Side-chain edits in a minibinder against a bacterial pyridoxamine 5'-phosphate oxidase domain protein

The target was a bacterial protein containing a pyridoxamine 5'-phosphate oxidase N-terminal domain. Its site spanned several strands, nearby loops and part of a helix.

Target sequence: MEWNEALPLLRDNHTGVAISVTPKGRAQATVVSTAVLDGKVGFASRGHTVKVKNMLRTGRATVTVIKLDTRRYVTVEGAASIEPWQDTPAHLKRLKELYTAMGRAPKGTDEEFAKQMRSEERNIVLVTPERIYGSLRSGG

Starting 69-residue minibinder: SNMTRKERRAAARKQMKFAFRILRKLFRMIDKLEATGGDPKVIKALFKMQKEVMAELAEADDYADEVDD

Computed backbone of the complex, before any changes:
């Protein structure tokens, strides 16, 4: 599957499962809210999570994005880039872009958003689409 | 919060169970309305609620994924 084929589903749907590999070689899967940012599949994660620790160690992630109430999905696997929480305008701008792309644009002031992100220590995770597969057909 | 890490994870898992129960009910309501020719505006509103509950589930799962000390 090519990126341009997958992009409409990845852009318009924000329910996903992030998959990482533990030190013992097991898959860890958690529910995430997803977006497309910088030609990659992204999500935000709180401070110190197991999924981010795994992705930092392996440099890899898999994310499946699901169109709810259908059998359509896209899985993206590739290099995981972690932008760790930094209390800087640049990081906050990146978070605002990510939340906007995920359909969760902040409703309050920039200061209210910054306070929330600081309290959550939000990291940005971006997965480069090196392998793309799934089902785009209706019904199923 | 004065909650321990273990207590925070337990609270998050309880919230996840509650979210799953709401999602199951929403799915049944949507199915019934679609099967009986229900108002499309009501169906759309239920889909929107489902998406919001999924986002809350993702937040709870992120809390449950907190690393142990």
């Amino acid at each position: 599957m090519e990126w341009n084929e997958a992009l409409p589903l990845l852009r318009d749907n924000h329910t996903g499962v992030a998959i990482s590999v533990t030190p013992k070689g097991r898959a860890q899967a958690t529910v995430v809210s997803t977006a497309v940012l910088d030609g990659k599949v992204g999500f935000a994660s709180r401070g110190h999570t197991v999924k981010v620790k795994n992705m930092l160690r392996t440099g890899r992630a898999t994310v499946t994005v699901i169109k709810l109430d259908t059998r359509r999905y896209v899985t993206v696997e590739g290099a995981a880039s972690i932008e760790p929480w930094q209390d800087t305008p640049a990081h906050l701008k990146r978070l605002k872009e990510l939340y906007t792309a995920m359909g969760r644009a902040p409703k309050g002031t920039d200061e209210e958003f910054a306070k929330q992100m600081r309290s959550e220590e939000r990291n940005i995770v971006l997965v480069t689409p090196e392998r793309i597969y799934g089902s785009l057909r209706s019904g199923g | 919060s004065n909650m321990t890490r273990k207590e925070r994870r337990a609270a998050a898992r309880k919230q996840m169970k509650f979210a799953f129960r709401i999602l199951r009910k929403l799915f049944r309501m949507i199915d019934k309305l679609e099967a009986t020719g229900g108002d499309p505006k009501v169906i759309k509103a239920l889909f929107k609620m489902q998406k919001e509950v999924m986002a809350e589930l993702a937040e709870a799962d992120d809390y449950a994924d907190e690393v142990d000390d």

Target T15, V31, V32 and L68 offered surface for nonpolar packing, while R46, K51, R104 and R122 supplied positive charge. The binder laid its second helix across this site, with its tail along target H48, T49 and V50. All structures and binding outcomes here were computed, and none was checked by experiment.

1. E66T lowered predicted affinity relative to the starting design. Binder E66, in the tail, had only grazed target H48 and T49, and the variant could not be placed reliably. Losing a negative charge near a basic site may have mattered, but those light contacts did not explain the drop.

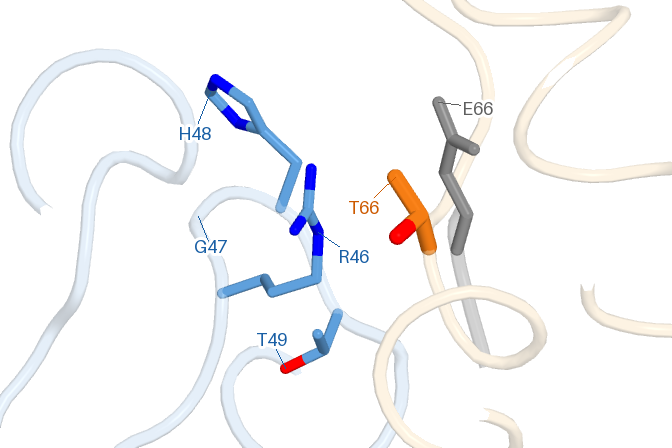
Binder edit E66T, with the old side chain gray, the new one orange, and target R46, H48 and T49 blue. These views use one predicted model apiece and draw its polar contacts as dashes; the text follows the consensus of the predictions, so the two can differ.

2. With E59D, D61H, Y63F and D65E together, computed binding went down sharply. Binder E59 had formed a salt bridge with target R122, and binder D61, Y63 and D65 had hydrogen-bonded to the target's V31 backbone, R46 and Q28, respectively. No dependable pose emerged, and the loss could not be assigned to any one edit.

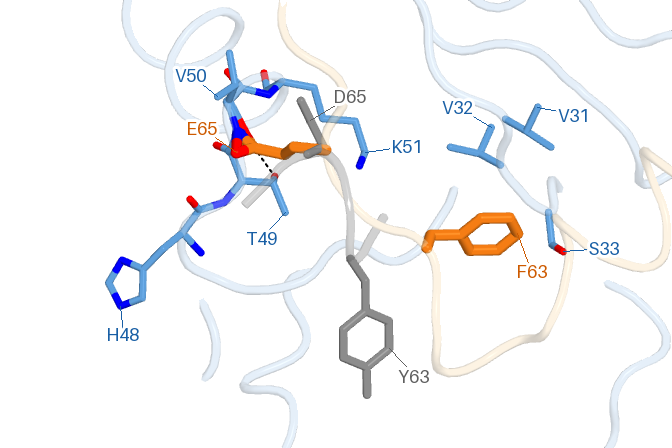
Binder edits D65E and Y63F, with target V31 to S33 and H48 to K51.

3. The pair A58Y and V67A was predicted to be deleterious. Binder A58 had sat against target V31 and V32, and binder V67 against target H48, T49 and V50. Tyrosine may have crowded the strand, or alanine covered too little surface, but the variant's placement was too uncertain to tell.

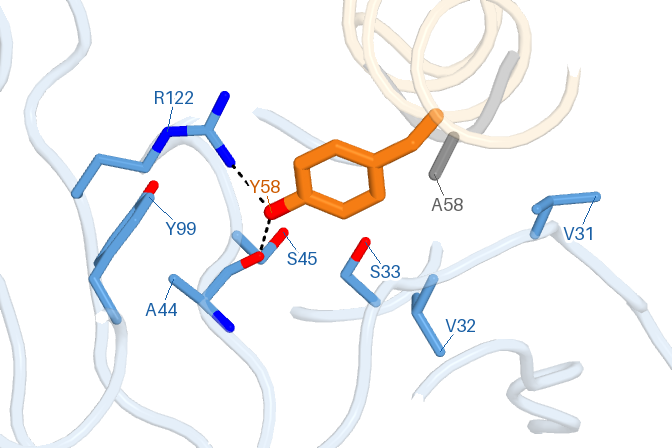
Binder edit A58Y, with target V31, V32, S33, A44 and S45.

4. F27D was predicted to be neutral, so the starting design remained the current lead. Neither side chain at this first-helix position kept a steady contact with the target, which probably explained the tolerance for so different a residue.

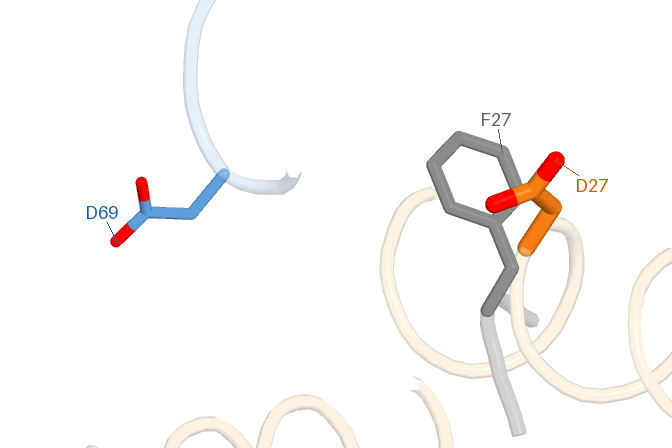
Binder edit F27D, with target D69.

5. Combining F47K, A58L, D61T and D65I made predicted affinity much lower. The original residues had lined the second helix, reaching from target D69 across V31 to K51. The variant had no credible pose, so the contribution of each edit stayed unclear.

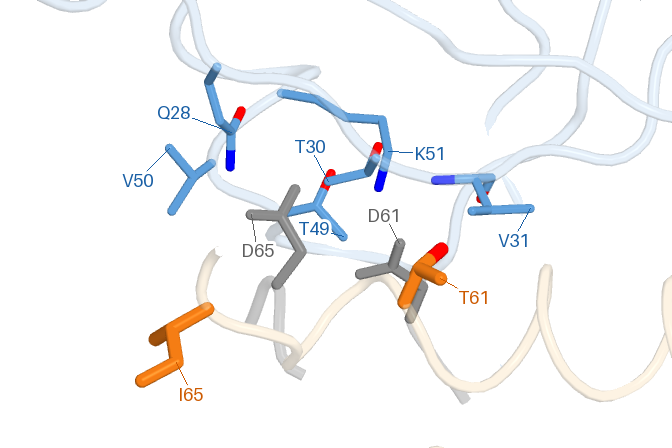
Binder edits D65I and D61T laid onto the earlier design's pose, with target Q28, T30, V31 and K51.

6. M54F raised computed binding and became the current lead. Methionine had rested on target T15, whereas phenylalanine reached both T15 and L68, suggesting that the broad ring filled this patch better. Binder F47 also gained contact with target L68, and binder E34 and E59 formed salt bridges with target R71 and R104, respectively.

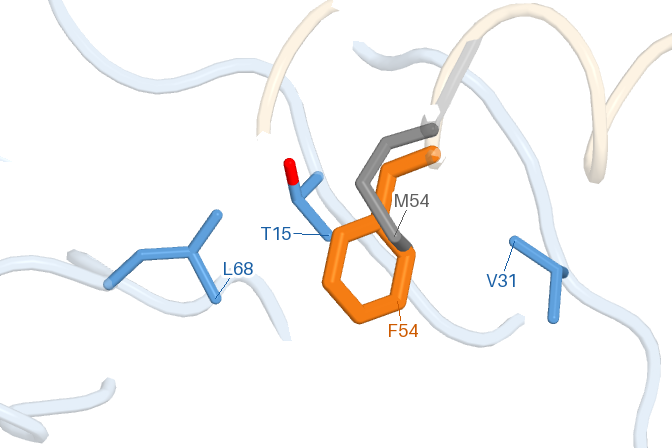
Binder edit M54F, with target T15, V31 and L68.

7. D65L was predicted to be strongly deleterious. The aspartate had hydrogen-bonded to target Q28 and the backbone of target V50 and K51, while pairing with the K51 charge. Leucine merely brushed Q28. A carboxylate suits the exposed backbone amides at the start of a helix, and a hydrocarbon side chain presumably could not replace it.

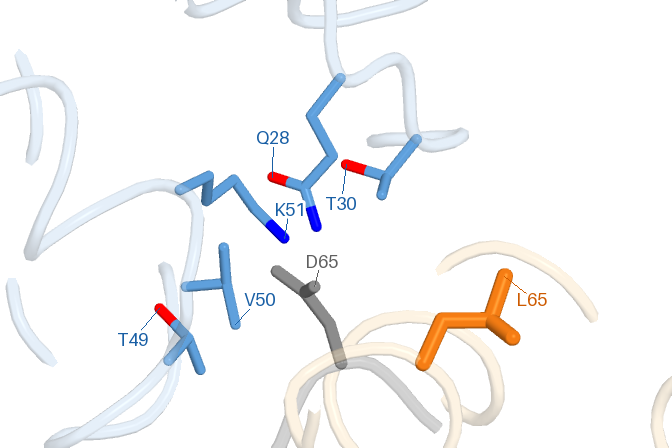
Binder edit D65L, with target Q28, T49, V50 and K51.

8. Predicted affinity was higher with D61M and V67P, and both were carried forward. Binder M61 gave up a hydrogen bond to the target V31 backbone but lay against both T30 and V31. Proline, which has no amide hydrogen, lost the backbone bond to target H48 and nestled against H48, V50 and K53. Binder Y63 also met target E120. Better nonpolar packing may have outweighed the lost bonds, though neither edit was tested alone.

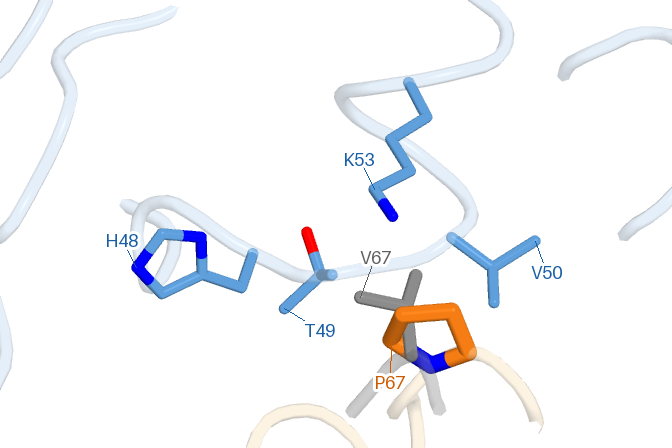
Binder edit V67P, with target H48, T49, V50 and K53.

9. Q50A was predicted to be beneficial and joined the current lead. Binder Q50 had leaned on target L68, while alanine made no lasting contact, and binder Y63 stopped packing against target E120. The contacts did not explain the gain, although alanine's preference for helices could have contributed.

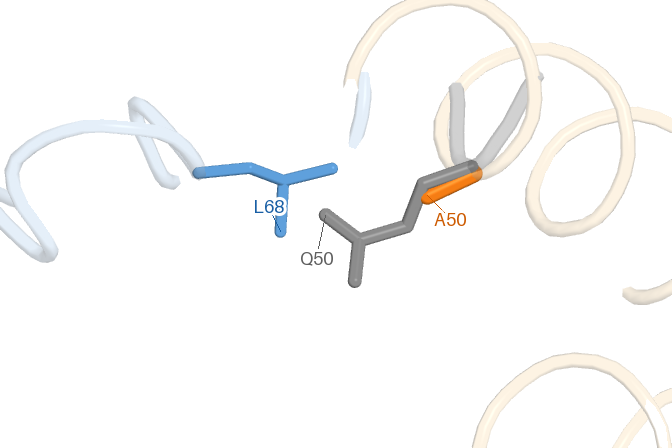
Binder edit Q50A, with target L68.

10. After F27Q and F47N, computed binding fell steeply. Binder F47 had covered target L68 and D69, but asparagine kept only D69. Binder position 27 lost a faint contact with target R71, and binder D31 lost its salt bridge to that arginine. New contacts from binder F54 and A55 did not compensate. The earlier tolerance at position 27 made F47N the likelier cause.

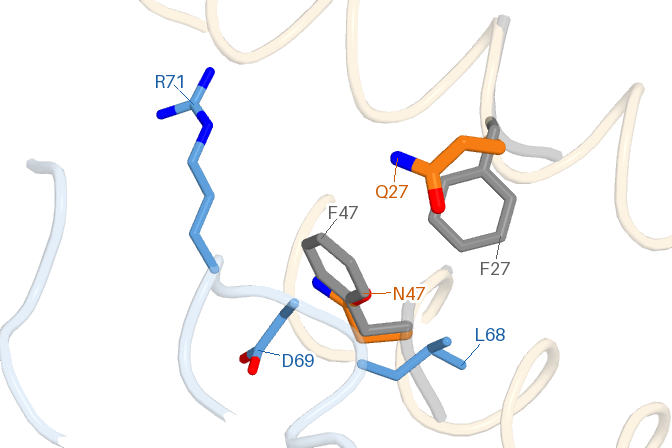
Binder edits F47N and F27Q, with target L68, D69 and R71.

11. F47K alone gave a much lower predicted affinity. Lysine lost target L68 and hardly reached target D69, despite their opposite charges. Binder D31 again lost target R71, and binder E34 came near the like charge of target D69. This patch appeared to need nonpolar coverage more than a charge partner.

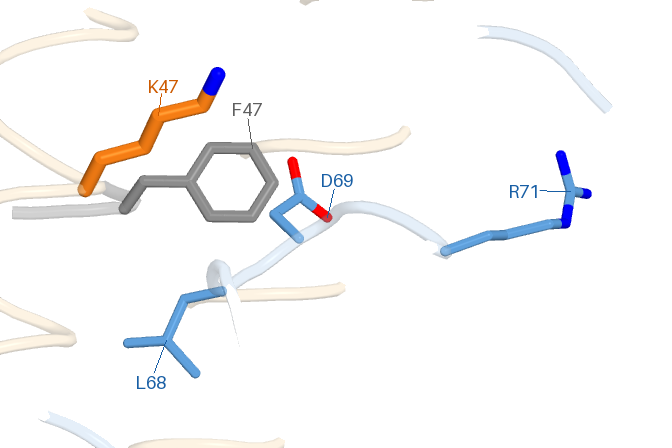
Binder edit F47K, with target L68, D69 and R71.

12. Computed binding went down with F27Y, F54M, A60L and M61D. Binder M54 touched target T15 and V31 but not L68, and binder D61 traded packing on target V31 for its old backbone hydrogen bond. Binder Y27 only skimmed target L68, and binder L60 made no stable contact. Undoing two retained edits was a plausible cause, though their effects were not separated.

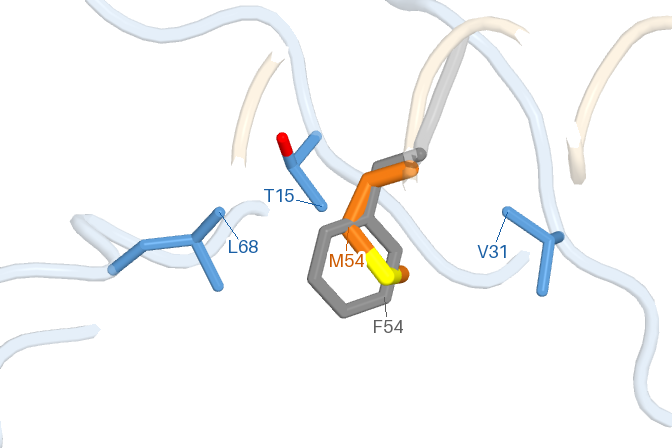
Binder edit F54M, with target T15, V31 and L68.

13. F18A, A19L, Y63I and P67V together were predicted to be beneficial, and this variant became the current lead. Binder V67 restored the backbone hydrogen bond to target H48 and contacted H48, T49, V50 and K53. Binder I63 stayed against target R46 without tyrosine's hydrogen bond to target E120, and binder E52 gained a salt bridge with target R104. Binder positions 18 and 19 made no consistent target contact before or after. The credit belonged to the set.

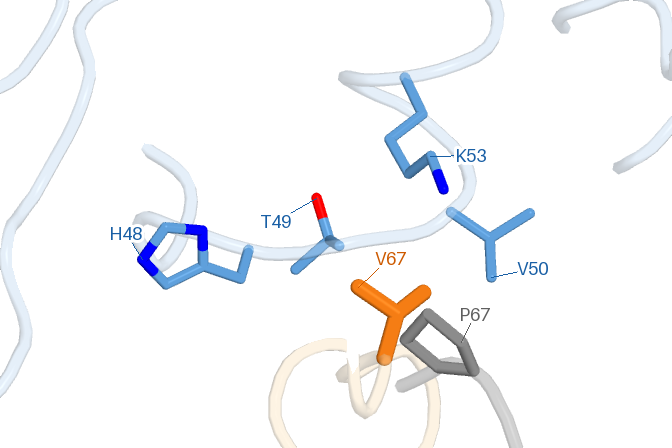
Binder edit P67V, with target H48, T49, V50 and K53.

14. D62Y sent predicted affinity far lower. Binder D62 had bridged target K51 and R122 and hydrogen-bonded to the target R46 backbone. No reliable pose was found with tyrosine, which removed the charge and may also have been too bulky.

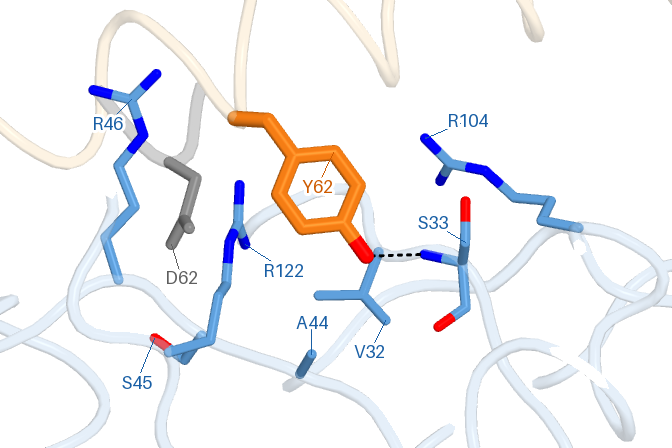
Binder edit D62Y, with target S45, R46, R104 and R122.

15. V67S left computed binding essentially unchanged and was not kept. Serine preserved the backbone bond to target H48 and added hydrogen bonds to the H48 backbone and target K53. These polar contacts seemed to offset the reduced packing.

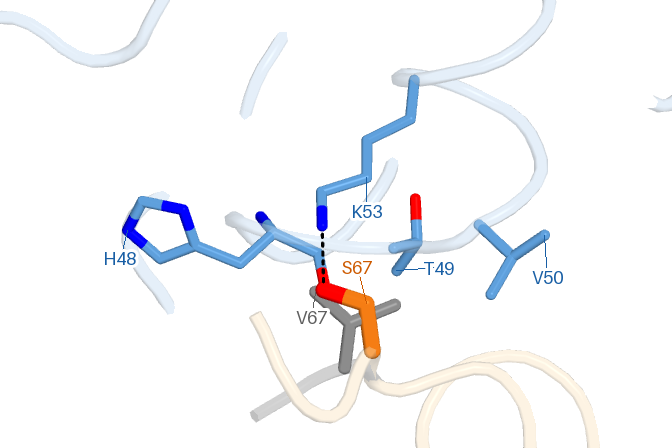
Binder edit V67S, with target H48, T49, V50 and K53.

16. The combination of F27V, F47D, E59H and D62T was predicted to be highly deleterious. It removed the ring that had covered target L68 and D69, along with both acids paired with target R122. Either loss could have mattered, but there was no trustworthy pose to inspect.

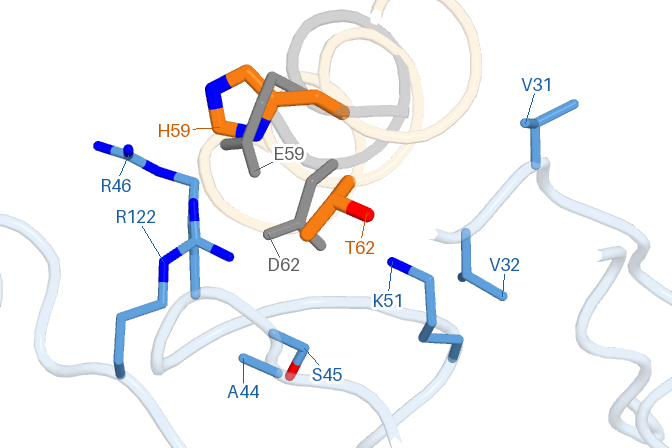
Binder edits D62T and E59H laid onto the earlier design's pose, with target S45, R46, K51 and R122.

17. With D62A, predicted affinity was much lower. Alanine still touched target R46 but lost the hydrogen bond to its backbone and the salt bridges to target K51 and R122. Binder E52 also parted from target R104. Since small and large replacements both fared badly, the missing carboxylate was the likely common cause.

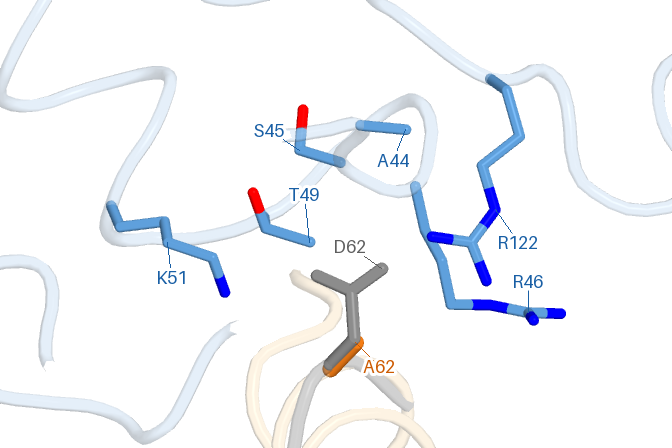
Binder edit D62A, with target S45, R46, K51 and R122.

The best design overall was variant 13, with far higher predicted affinity than the start. It carried F18A, A19L, Q50A, M54F, D61M and Y63I, with position 67 back at valine.

Final sequence: SNMTRKERRAAARKQMKALFRILRKLFRMIDKLEATGGDPKVIKALFKMAKEVFAELAEAMDIADEVDD

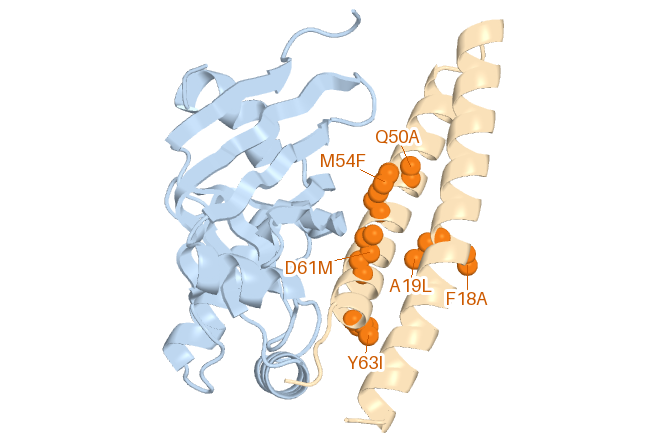
The final complex, with the target pale blue, the binder pale orange and side chains that differ from the start as orange spheres.

For this target, the predictions favored a helix combining acidic anchors with aromatic packing. Binder D62 supplied a carboxylate for target K51, R122 and the R46 backbone, and binder D65 supplied another for target Q28 and the V50 and K51 backbone. Phenylalanine was preferred at binder positions 47 and 54, both against target L68.

With less direct support, the predictions favored a small residue at binder position 58, acids at 59 and 66, and nonpolar side chains at 61 and 63. Alanine outperformed glutamine at binder position 50, and position 67 accepted valine or serine. The clearest things to avoid were removing the carboxylate at binder position 62 or 65 and putting a polar or charged residue at 47.